The chemical problem at this site is how to bind a mostly helical surface where acidic and basic side chains sit close together, with a few hydrophobic ones among them. The target is a BTB/POZ domain containing protein from Rhynchospora pubera, possibly just one domain of it, and the binder is an antibody Fv. Every structure and outcome here comes from prediction, so the effects on binding are presumably fair guesses, but none is measured.

Target: MSSNILYQDLLVAANRYQLEGLKTLCEERLRRTISVDTVVSLLIVAGQHNWDYLKEECFEFIADRNNFEVAFRSEFDHLIRSYPSLMGELRQKVLSAN

Starting Fv: VH: EVQLVESGGGLVQPKGSLKLSCAASGFTFSVFRMNWVRQAPGKGLEWVARIRNLNDEDVTYYADSVKDRFTISRDDSQSMLYLQMNNLKTEDTAMYYCVRGNFGYWGQGTSVTVSS VL: DIQMTQSPASLSASVGETVTITCRASGNIDGDLAWFQQKQGKSPQLLVYNANNLKDGVPSRFSGSGSGTQYSLKINSLQPEDFGSYYCQHYDYDSVTFGGGTKLEIK

Co-folded model of the target and the binder:
């Protein structure tokens, strides 16, 4: 079983039962799994559950110039169409650089 | 291109204070964690401090060796990173580097010498 | 906090040789480890992240490997520009730790 899925389940449980130490640990473990293949799905899940630490990690990953190919992945189309508020945050923080 | 330019280094006496600056350009500064890393002459790298903006609040972390003496801060509107160094000791003598987020981009450093 | 023990502290080698530098973490870091190169008088530069991913522009003669607590940087066919100091690094949400460094010198 993917450790990514296990830590997401644990993070949901930690959030539900207000276990802040476990929440921090799970977010750190999920941070280590961020890649061009996972970042959009992790951002969506983090936005849905208000996992602010993980959400900001995903924003930073996407903003890194070396990760520009994320914009052409099918998950990004899903973000644009299905999560417009979260896409608005991403646009404001990452894509609106002067 | 990403640029990080440190300034404010110099010679200072023990127990003195100094404020370092880092001017950032070429990226959306507010999104990134920022770090200070130092290197004493002839020695290895030592992380000093980190700052990130989380929900419009600055969250800071420090190495034990500088805790309560150094303060990291940032001005996102001017794309500036700062390090306020108080109660300086001779062991704080080092080159100080401004470093972006995941350590992929480093400035050229500014030299700090603490000597009587 | 995780401590990083890097070895050797110094290493002499000739152009064309292959060298390996190691880094041991005091606890499991699940591949969350980076390698940096610092040429004399210059700022450090990232070579490898997440244990085995080369940063864009880094020559393929560099490779990272390892898991758990034990990690290595291998440099095949050393070139003159590869001499300098090398550091491993791990960070989490509240701390950043570098290894002690390895100085790679021309034999």
């Amino acid at each position: 079983m993917s450790s990514n899925i296990l830590y997401q389940d644990l993070l949901v449980a930690a959030n539900r039962y207000q276990l802040e130490g476990l929440k921090t640990l799970c977010e750190e473990r999920l941070r280590r799994t961020i890649s061009v293949d996972t970042v959009v799905s992790l951002l969506i899940v983090a936005g849905q559950h208000n996992w602010d630490y993980l959400k900001e990690e995903c924003f930073e990953f996407i903003a890194d110039r070396n990760n520009f190919e994320v914009a052409f992945r099918s998950e990004f189309d899903h973000l644009i169409r299905s999560y417009p508020s979260l896409m608005g945050e991403l646009r404001q923080k990452v894509l609106s650089a002067n | 291109e990403v640029q990080l330019v440190e300034s404010g280094g110099g010679l200072v006496q023990p127990k003195g204070s100094l404020k370092l600056s880092c001017a950032a350009s070429g990226f959306t500064f507010s999104v990134f964690r920022m770090n200070w890393v130092r290197q004493a002459p002839g020695k290895g790298l030592e992380w000093v401090a980190r700052i990130r903006n989380l929900n419009d609040e600055d969250v800071t972390y420090y190495a034990d060796s500088v805790k309560d003496r150094f303060t990291i801060s940032r001005d996102d509107s001017q794309s500036m990173l700062y390090l306020q160094m108080n109660n300086l000791k001779t062991e704080d003598t080092a080159m100080y580097y401004c470093v972006r987020g995941n350590f992929g981009y480093w400035g050229q450093g500014t030299s700090v010498t603490v000597s009587s | 906090d995780i401590q990083m023990t890097q070895s050797p502290a110094s290493l002499s080698a000739s152009v064309g040789e292959t060298v390996t530098i190691t880094c041991r973490a005091s606890g499991n870091i699940d591949g969350d480890l980076a390698w940096f190169q610092q040429k004399q008088g210059k700022s450090p530069q990232l070579l490898v992240y997440n244990a085995n991913n080369l940063k864009d522009g880094v020559p393929s003669r560099f490779s990272g490997s390892g898991s758990g607590t034990q990690y290595s940087l291998k440099i095949n066919s050393l070139q003159p520009e590869d001499f300098g100091s090398y550091y491993c690094q791990h960070y989490d949400y509240d701390s950043v730790t570098f290894g002690g460094g390895t100085k790679l010198e021309i034999k």

Numbering runs sequentially along each chain, not by an antibody scheme. Each variant is compared with the parent, the best design so far.

The first variant combines heavy-chain G101P with light-chain Y93K. Gly101 only grazes target Glu60, while Tyr93 lies against target Thr24, Glu28 and Tyr53 and hydrogen-bonds to Glu28 through its backbone. Predicted affinity is essentially unchanged, and the parent stays. Pro101 remains peripheral and Lys93 keeps only Tyr53. New contacts elsewhere, such as heavy-chain Val31 on target Ala63, may offset the losses.

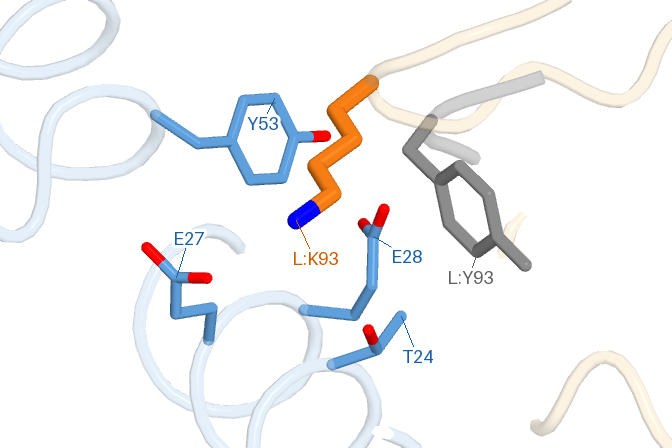
Light-chain Y93K near target Thr24, Glu28 and Tyr53, with the old side chain gray, the new one orange and target residues blue. Dashes in these pictures mark polar contacts in a single prediction; the text counts only contacts that most of the models share.

Next come heavy-chain G26N and N102Y with light-chain D92E. The Gly26 backbone hydrogen-bonds to target Arg65, Asn102 hydrogen-bonds to target Asp64, and Asp92 brushes target Glu28 and Arg31. Predicted binding is weaker, with no reliable pose. Either hydrogen bond could be disturbed, but the three mutations cannot be separated.

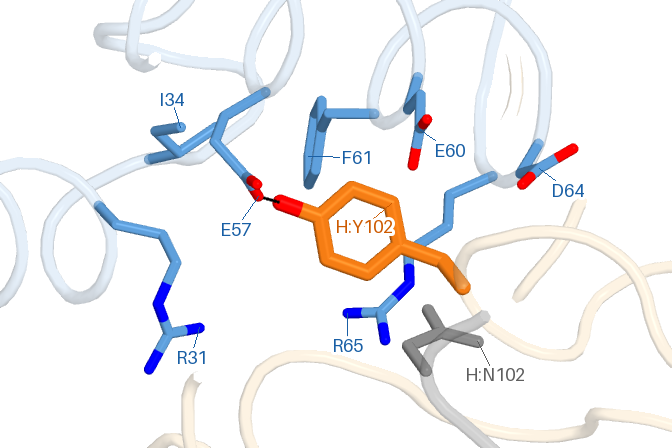
Heavy-chain N102Y near target Glu60, Phe61 and Asp64.

Heavy-chain T28V is paired with light-chain H90Y. Thr28 hydrogen-bonds to the backbone of target Val94, and His90 hardly reaches target Arg32. Predicted affinity falls, and the model cannot place the Fv with confidence. Valine has threonine's shape without its hydroxyl, a plausible cost, though the larger tyrosine could also disturb CDR-L3.

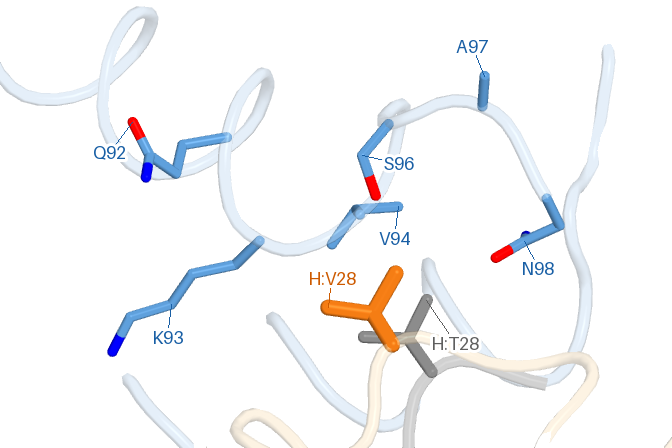
Heavy-chain T28V near target Lys93, Val94 and Ser96.

Heavy-chain R52T and Y105L alter a salt bridge to target Glu57 and a glancing contact with target Asn66, respectively. The result is weaker predicted binding and an uncertain pose. Threonine is short and neutral, so the missing salt bridge is a reasonable suspect.

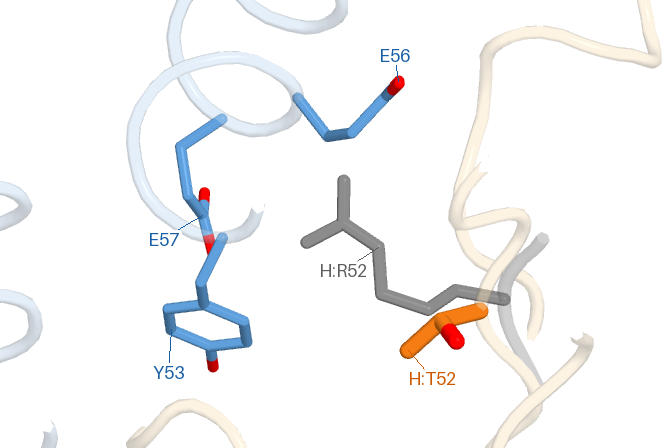
Heavy-chain R52T, overlaid on the parent's pose, near target Tyr53, Glu56 and Glu57.

Light-chain D30G removes a CDR-L1 acid at the fringe of target Arg29 and Arg32. Predicted affinity falls, and no convincing pose emerges. Such faint contacts explain little, although attraction to the arginines or loop shape may matter.

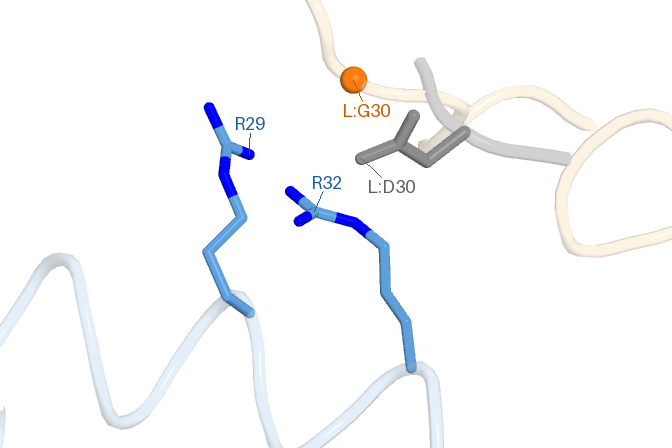
Light-chain D30G near target Arg29 and Arg32.

In the same loop, light-chain D32G removes an acid that forms salt bridges with target Arg31 and Arg32 and rests against the latter. Predicted binding is much stronger, and this becomes the parent. Gly32 scarcely meets either arginine, but the light-chain Ile29 backbone now hydrogen-bonds to target Arg32. Heavy-chain Arg33 and Arg52 both gain contact with target Glu56, while heavy-chain Asn55 and Asn102 lose hydrogen bonds. Glycine may let the loop settle better, which would mean the salt bridges came at a cost in fit.

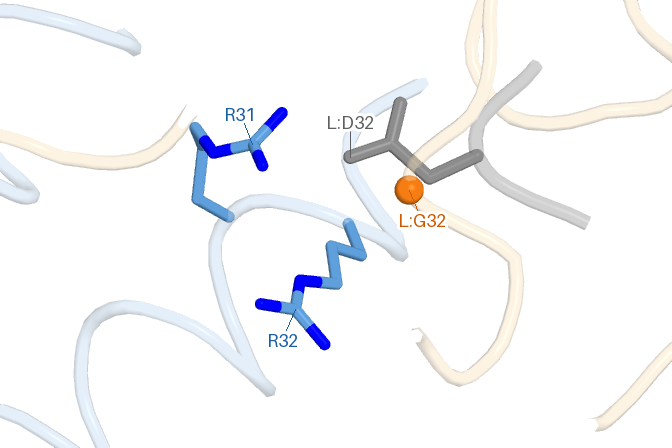
Light-chain D32G near target Arg31 and Arg32.

The following variant carries heavy-chain L54D and N102D plus light-chain Y49A. Leu54 rests on target Asp52, Asn102 now just skirts target Glu60, and framework Tyr49 packs against target Phe61. Predicted affinity falls sharply, leaving no trustworthy pose. Two new carboxylates beside target acids probably cause repulsion, and alanine gives up the aromatic contact.

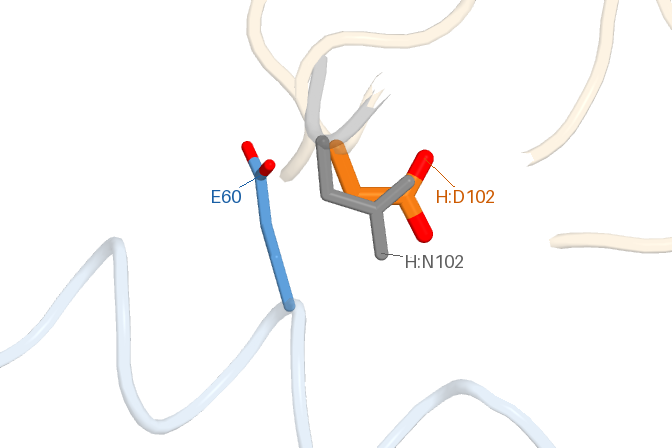
Heavy-chain N102D, overlaid on the parent's pose, near target Glu60.

Heavy-chain R33L comes with light-chain I29E and N50W. Arg33 bridges target Glu57 and Glu60 and lies against Glu56. Ile29 makes its backbone bond to target Arg32, while Asn50 touches that arginine and hydrogen-bonds to the target Ile34 backbone. Binding is predicted to be far weaker, and the pose is unresolved. Leucine cannot pair with glutamates, though either light-chain mutation may contribute.

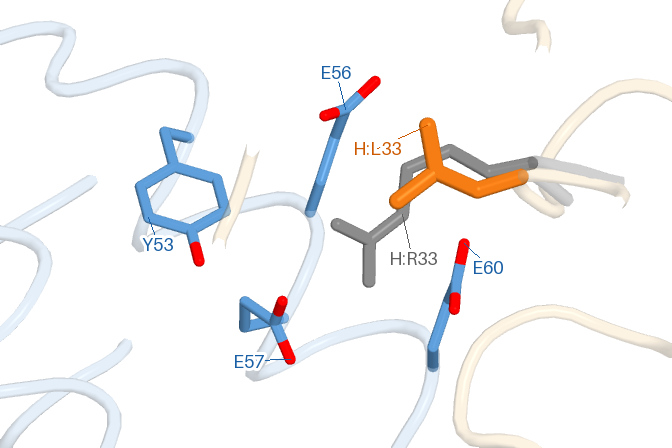
Heavy-chain R33L, overlaid on the parent's pose, near target Glu56, Glu57 and Glu60.

Heavy-chain R33K changes that same bridging arginine, alongside light-chain G31Y, where glycine makes only marginal contact with target Arg32. Predicted affinity rises, and both mutations are carried forward. Lys33 keeps both salt bridges and a backbone hydrogen bond to Glu60, while Tyr31 stays marginal. Heavy-chain Arg52 shifts from target Glu56 to Glu57 and Tyr53, and heavy-chain Asn55 regains its bond to target Asp52. The slimmer cation may give its neighbors room, but a tyrosine effect on CDR-L1 is also possible.

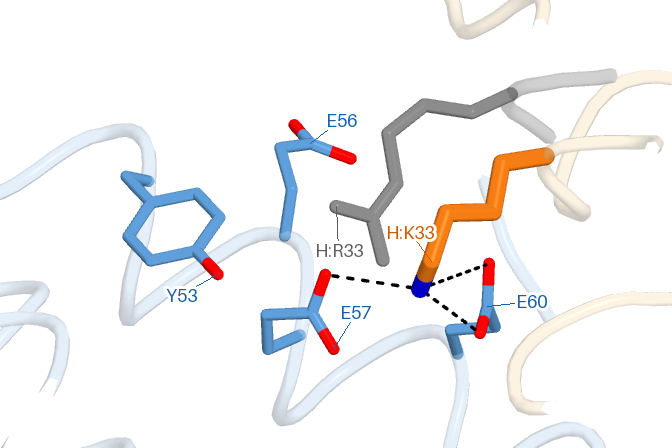
Heavy-chain R33K near target Glu56, Glu57 and Glu60.

Heavy-chain N55S is then tried with light-chain I29Y and Y91F. Asn55 hydrogen-bonds to target Asp52, Ile29 to target Arg32 through its backbone, and Tyr91 both packs on and hydrogen-bonds to target Arg31. Predicted binding is weaker. Ser55 preserves its bond, but Tyr29 loses the Arg32 bond. Phe91 keeps the packing and gains a backbone bond to Arg32, yet no longer hydrogen-bonds to Arg31. Light-chain Asp30 also loses a salt bridge to target Arg29, so the cost probably lies on the light-chain side.

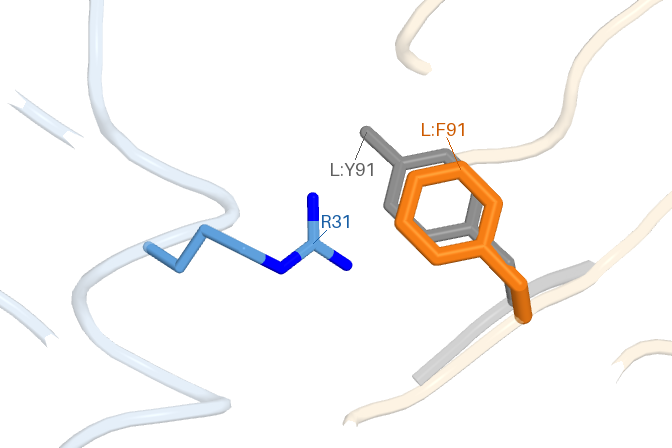
Light-chain Y91F near target Arg31.

Heavy-chain K33N and light-chain Y93L replace the lysine bridging target Glu57 and Glu60 and the tyrosine lying on target Thr24 and Tyr53. There is a large fall in predicted affinity, with no dependable pose. Both variants that neutralize heavy-chain position 33 fare badly, suggesting its charge matters, though neither isolates it.

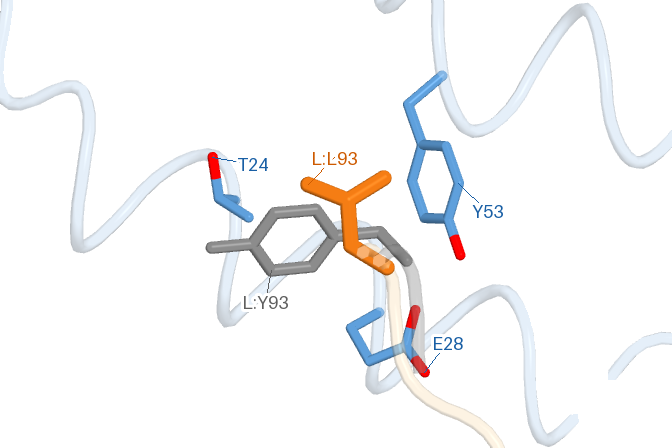
Light-chain Y93L, overlaid on the parent's pose, near target Thr24, Glu28 and Tyr53.

In heavy-chain R52Y with Y105N, the arginine being replaced pairs with target Glu57 and leans on Tyr53, whereas Tyr105 only skims target Asp64. Predicted binding is much weaker, and the placement is uncertain. An aromatic ring cannot supply the salt bridge, which fits the R52T result. However, both variants also remove Tyr105, so its role remains open.

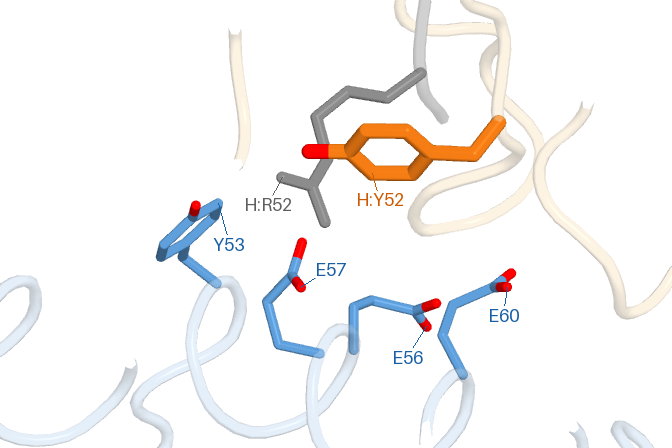
Heavy-chain R52Y near target Tyr53, Glu56 and Glu57.

Heavy-chain V31D alters a CDR-H1 valine packed against target Lys93 and Val94. Predicted affinity falls steeply, and the model finds no secure pose. Despite the nearby lysine, aspartate probably suffers from partial burial beside target Val94 and from proximity to Glu60.

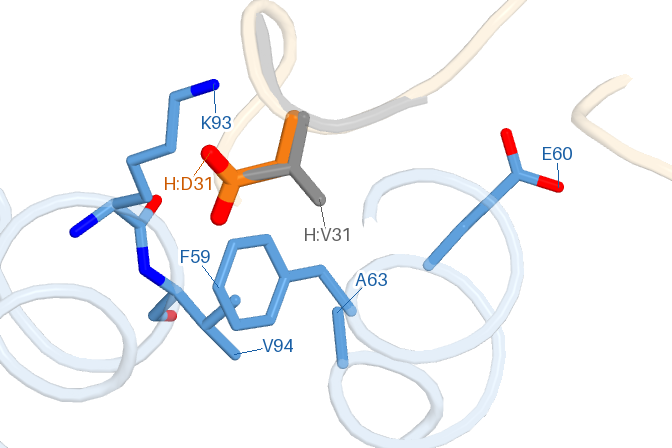
Heavy-chain V31D, overlaid on the parent's pose, near target Glu60, Lys93 and Val94.

Light-chain D30E lengthens the acid that now contacts and ion-pairs with target Arg29. Predicted binding holds about level, so the parent is retained. Glu30 merely brushes target Arg29 and Arg32. Taken with D30G, this suggests that nearby negative charge may matter more than one exact salt bridge.

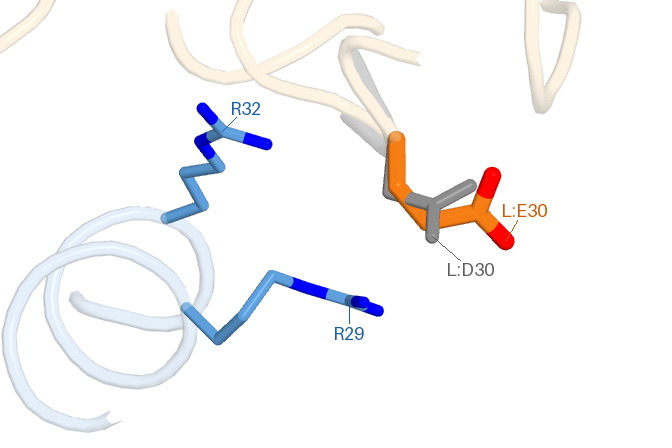
Light-chain D30E near target Arg29 and Arg32.

Heavy-chain T28K joins light-chain N50E and Y93Q. Thr28 now sits loosely by target Lys93, Val94 and Ser96. Asn50 contacts target Arg32 and the Ile34 backbone, and Tyr93 lies on target Thr24 and Tyr53. Predicted affinity rises, and all three are kept. Lys28 hydrogen-bonds to the side chain and backbone of target Ser96 and reaches Asn98. Glu50 forms salt bridges with target Arg31 and Arg32, while Gln93 hydrogen-bonds to target Glu27 and packs on Glu28 and Tyr53. Each new polar contact could help, and together they seem to outweigh losses such as light-chain Tyr49 leaving target Phe61.

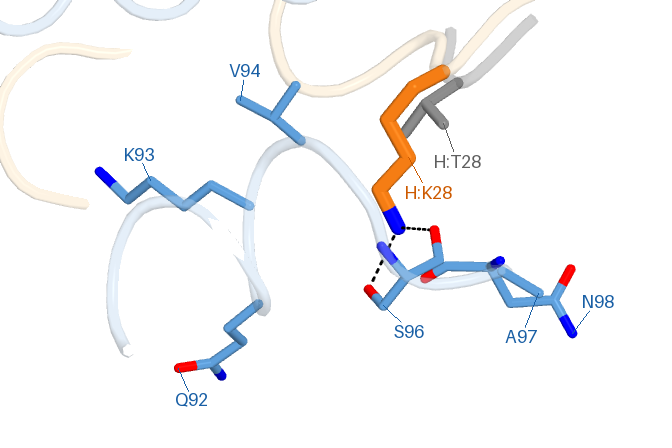
Heavy-chain T28K near target Val94, Ser96 and Asn98.

That variant is the overall best, with a confidently modelled interface and much stronger predicted binding than the start. It carries heavy-chain T28K and R33K, and light-chain G31Y, D32G, N50E and Y93Q.

Final Fv: VH: EVQLVESGGGLVQPKGSLKLSCAASGFKFSVFKMNWVRQAPGKGLEWVARIRNLNDEDVTYYADSVKDRFTISRDDSQSMLYLQMNNLKTEDTAMYYCVRGNFGYWGQGTSVTVSS VL: DIQMTQSPASLSASVGETVTITCRASGNIDYGLAWFQQKQGKSPQLLVYEANNLKDGVPSRFSGSGSGTQYSLKINSLQPEDFGSYYCQHYDQDSVTFGGGTKLEIK

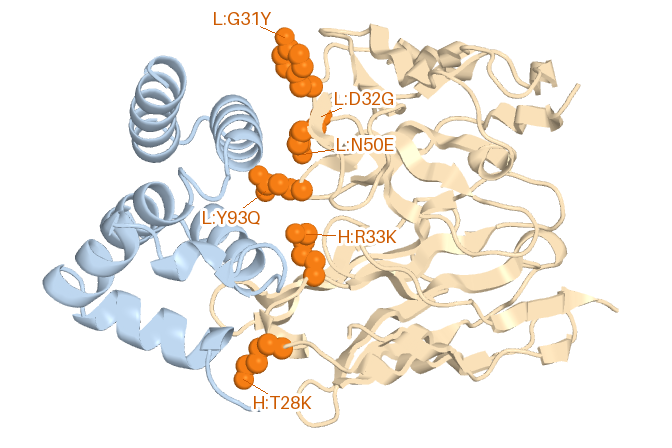
The final complex, with the target pale blue, the binder pale orange and side chains that differ from the start as orange spheres.

For this target, the predictions favor cations at heavy-chain 33 and 52, facing target Glu57 and Glu60, with heavy-chain Arg100 pairing with target Asp64. Heavy-chain Val31 and Phe32 supply nonpolar packing around target Ala63, and lysine at heavy-chain 28 reaches the target's C-terminal tail. Across target Arg29, Arg31 and Arg32, they favor acids at light-chain 30 and 50, a hydrogen-bonding tyrosine at 91, and glycine over aspartate at 32. Glutamine at light-chain 93 suits target Glu27 and Tyr53. They disfavor an acid at heavy-chain 31 and, less certainly because those mutations come in groups, acids at heavy-chain 54 and 102 or neutral residues at heavy-chain 33 and 52.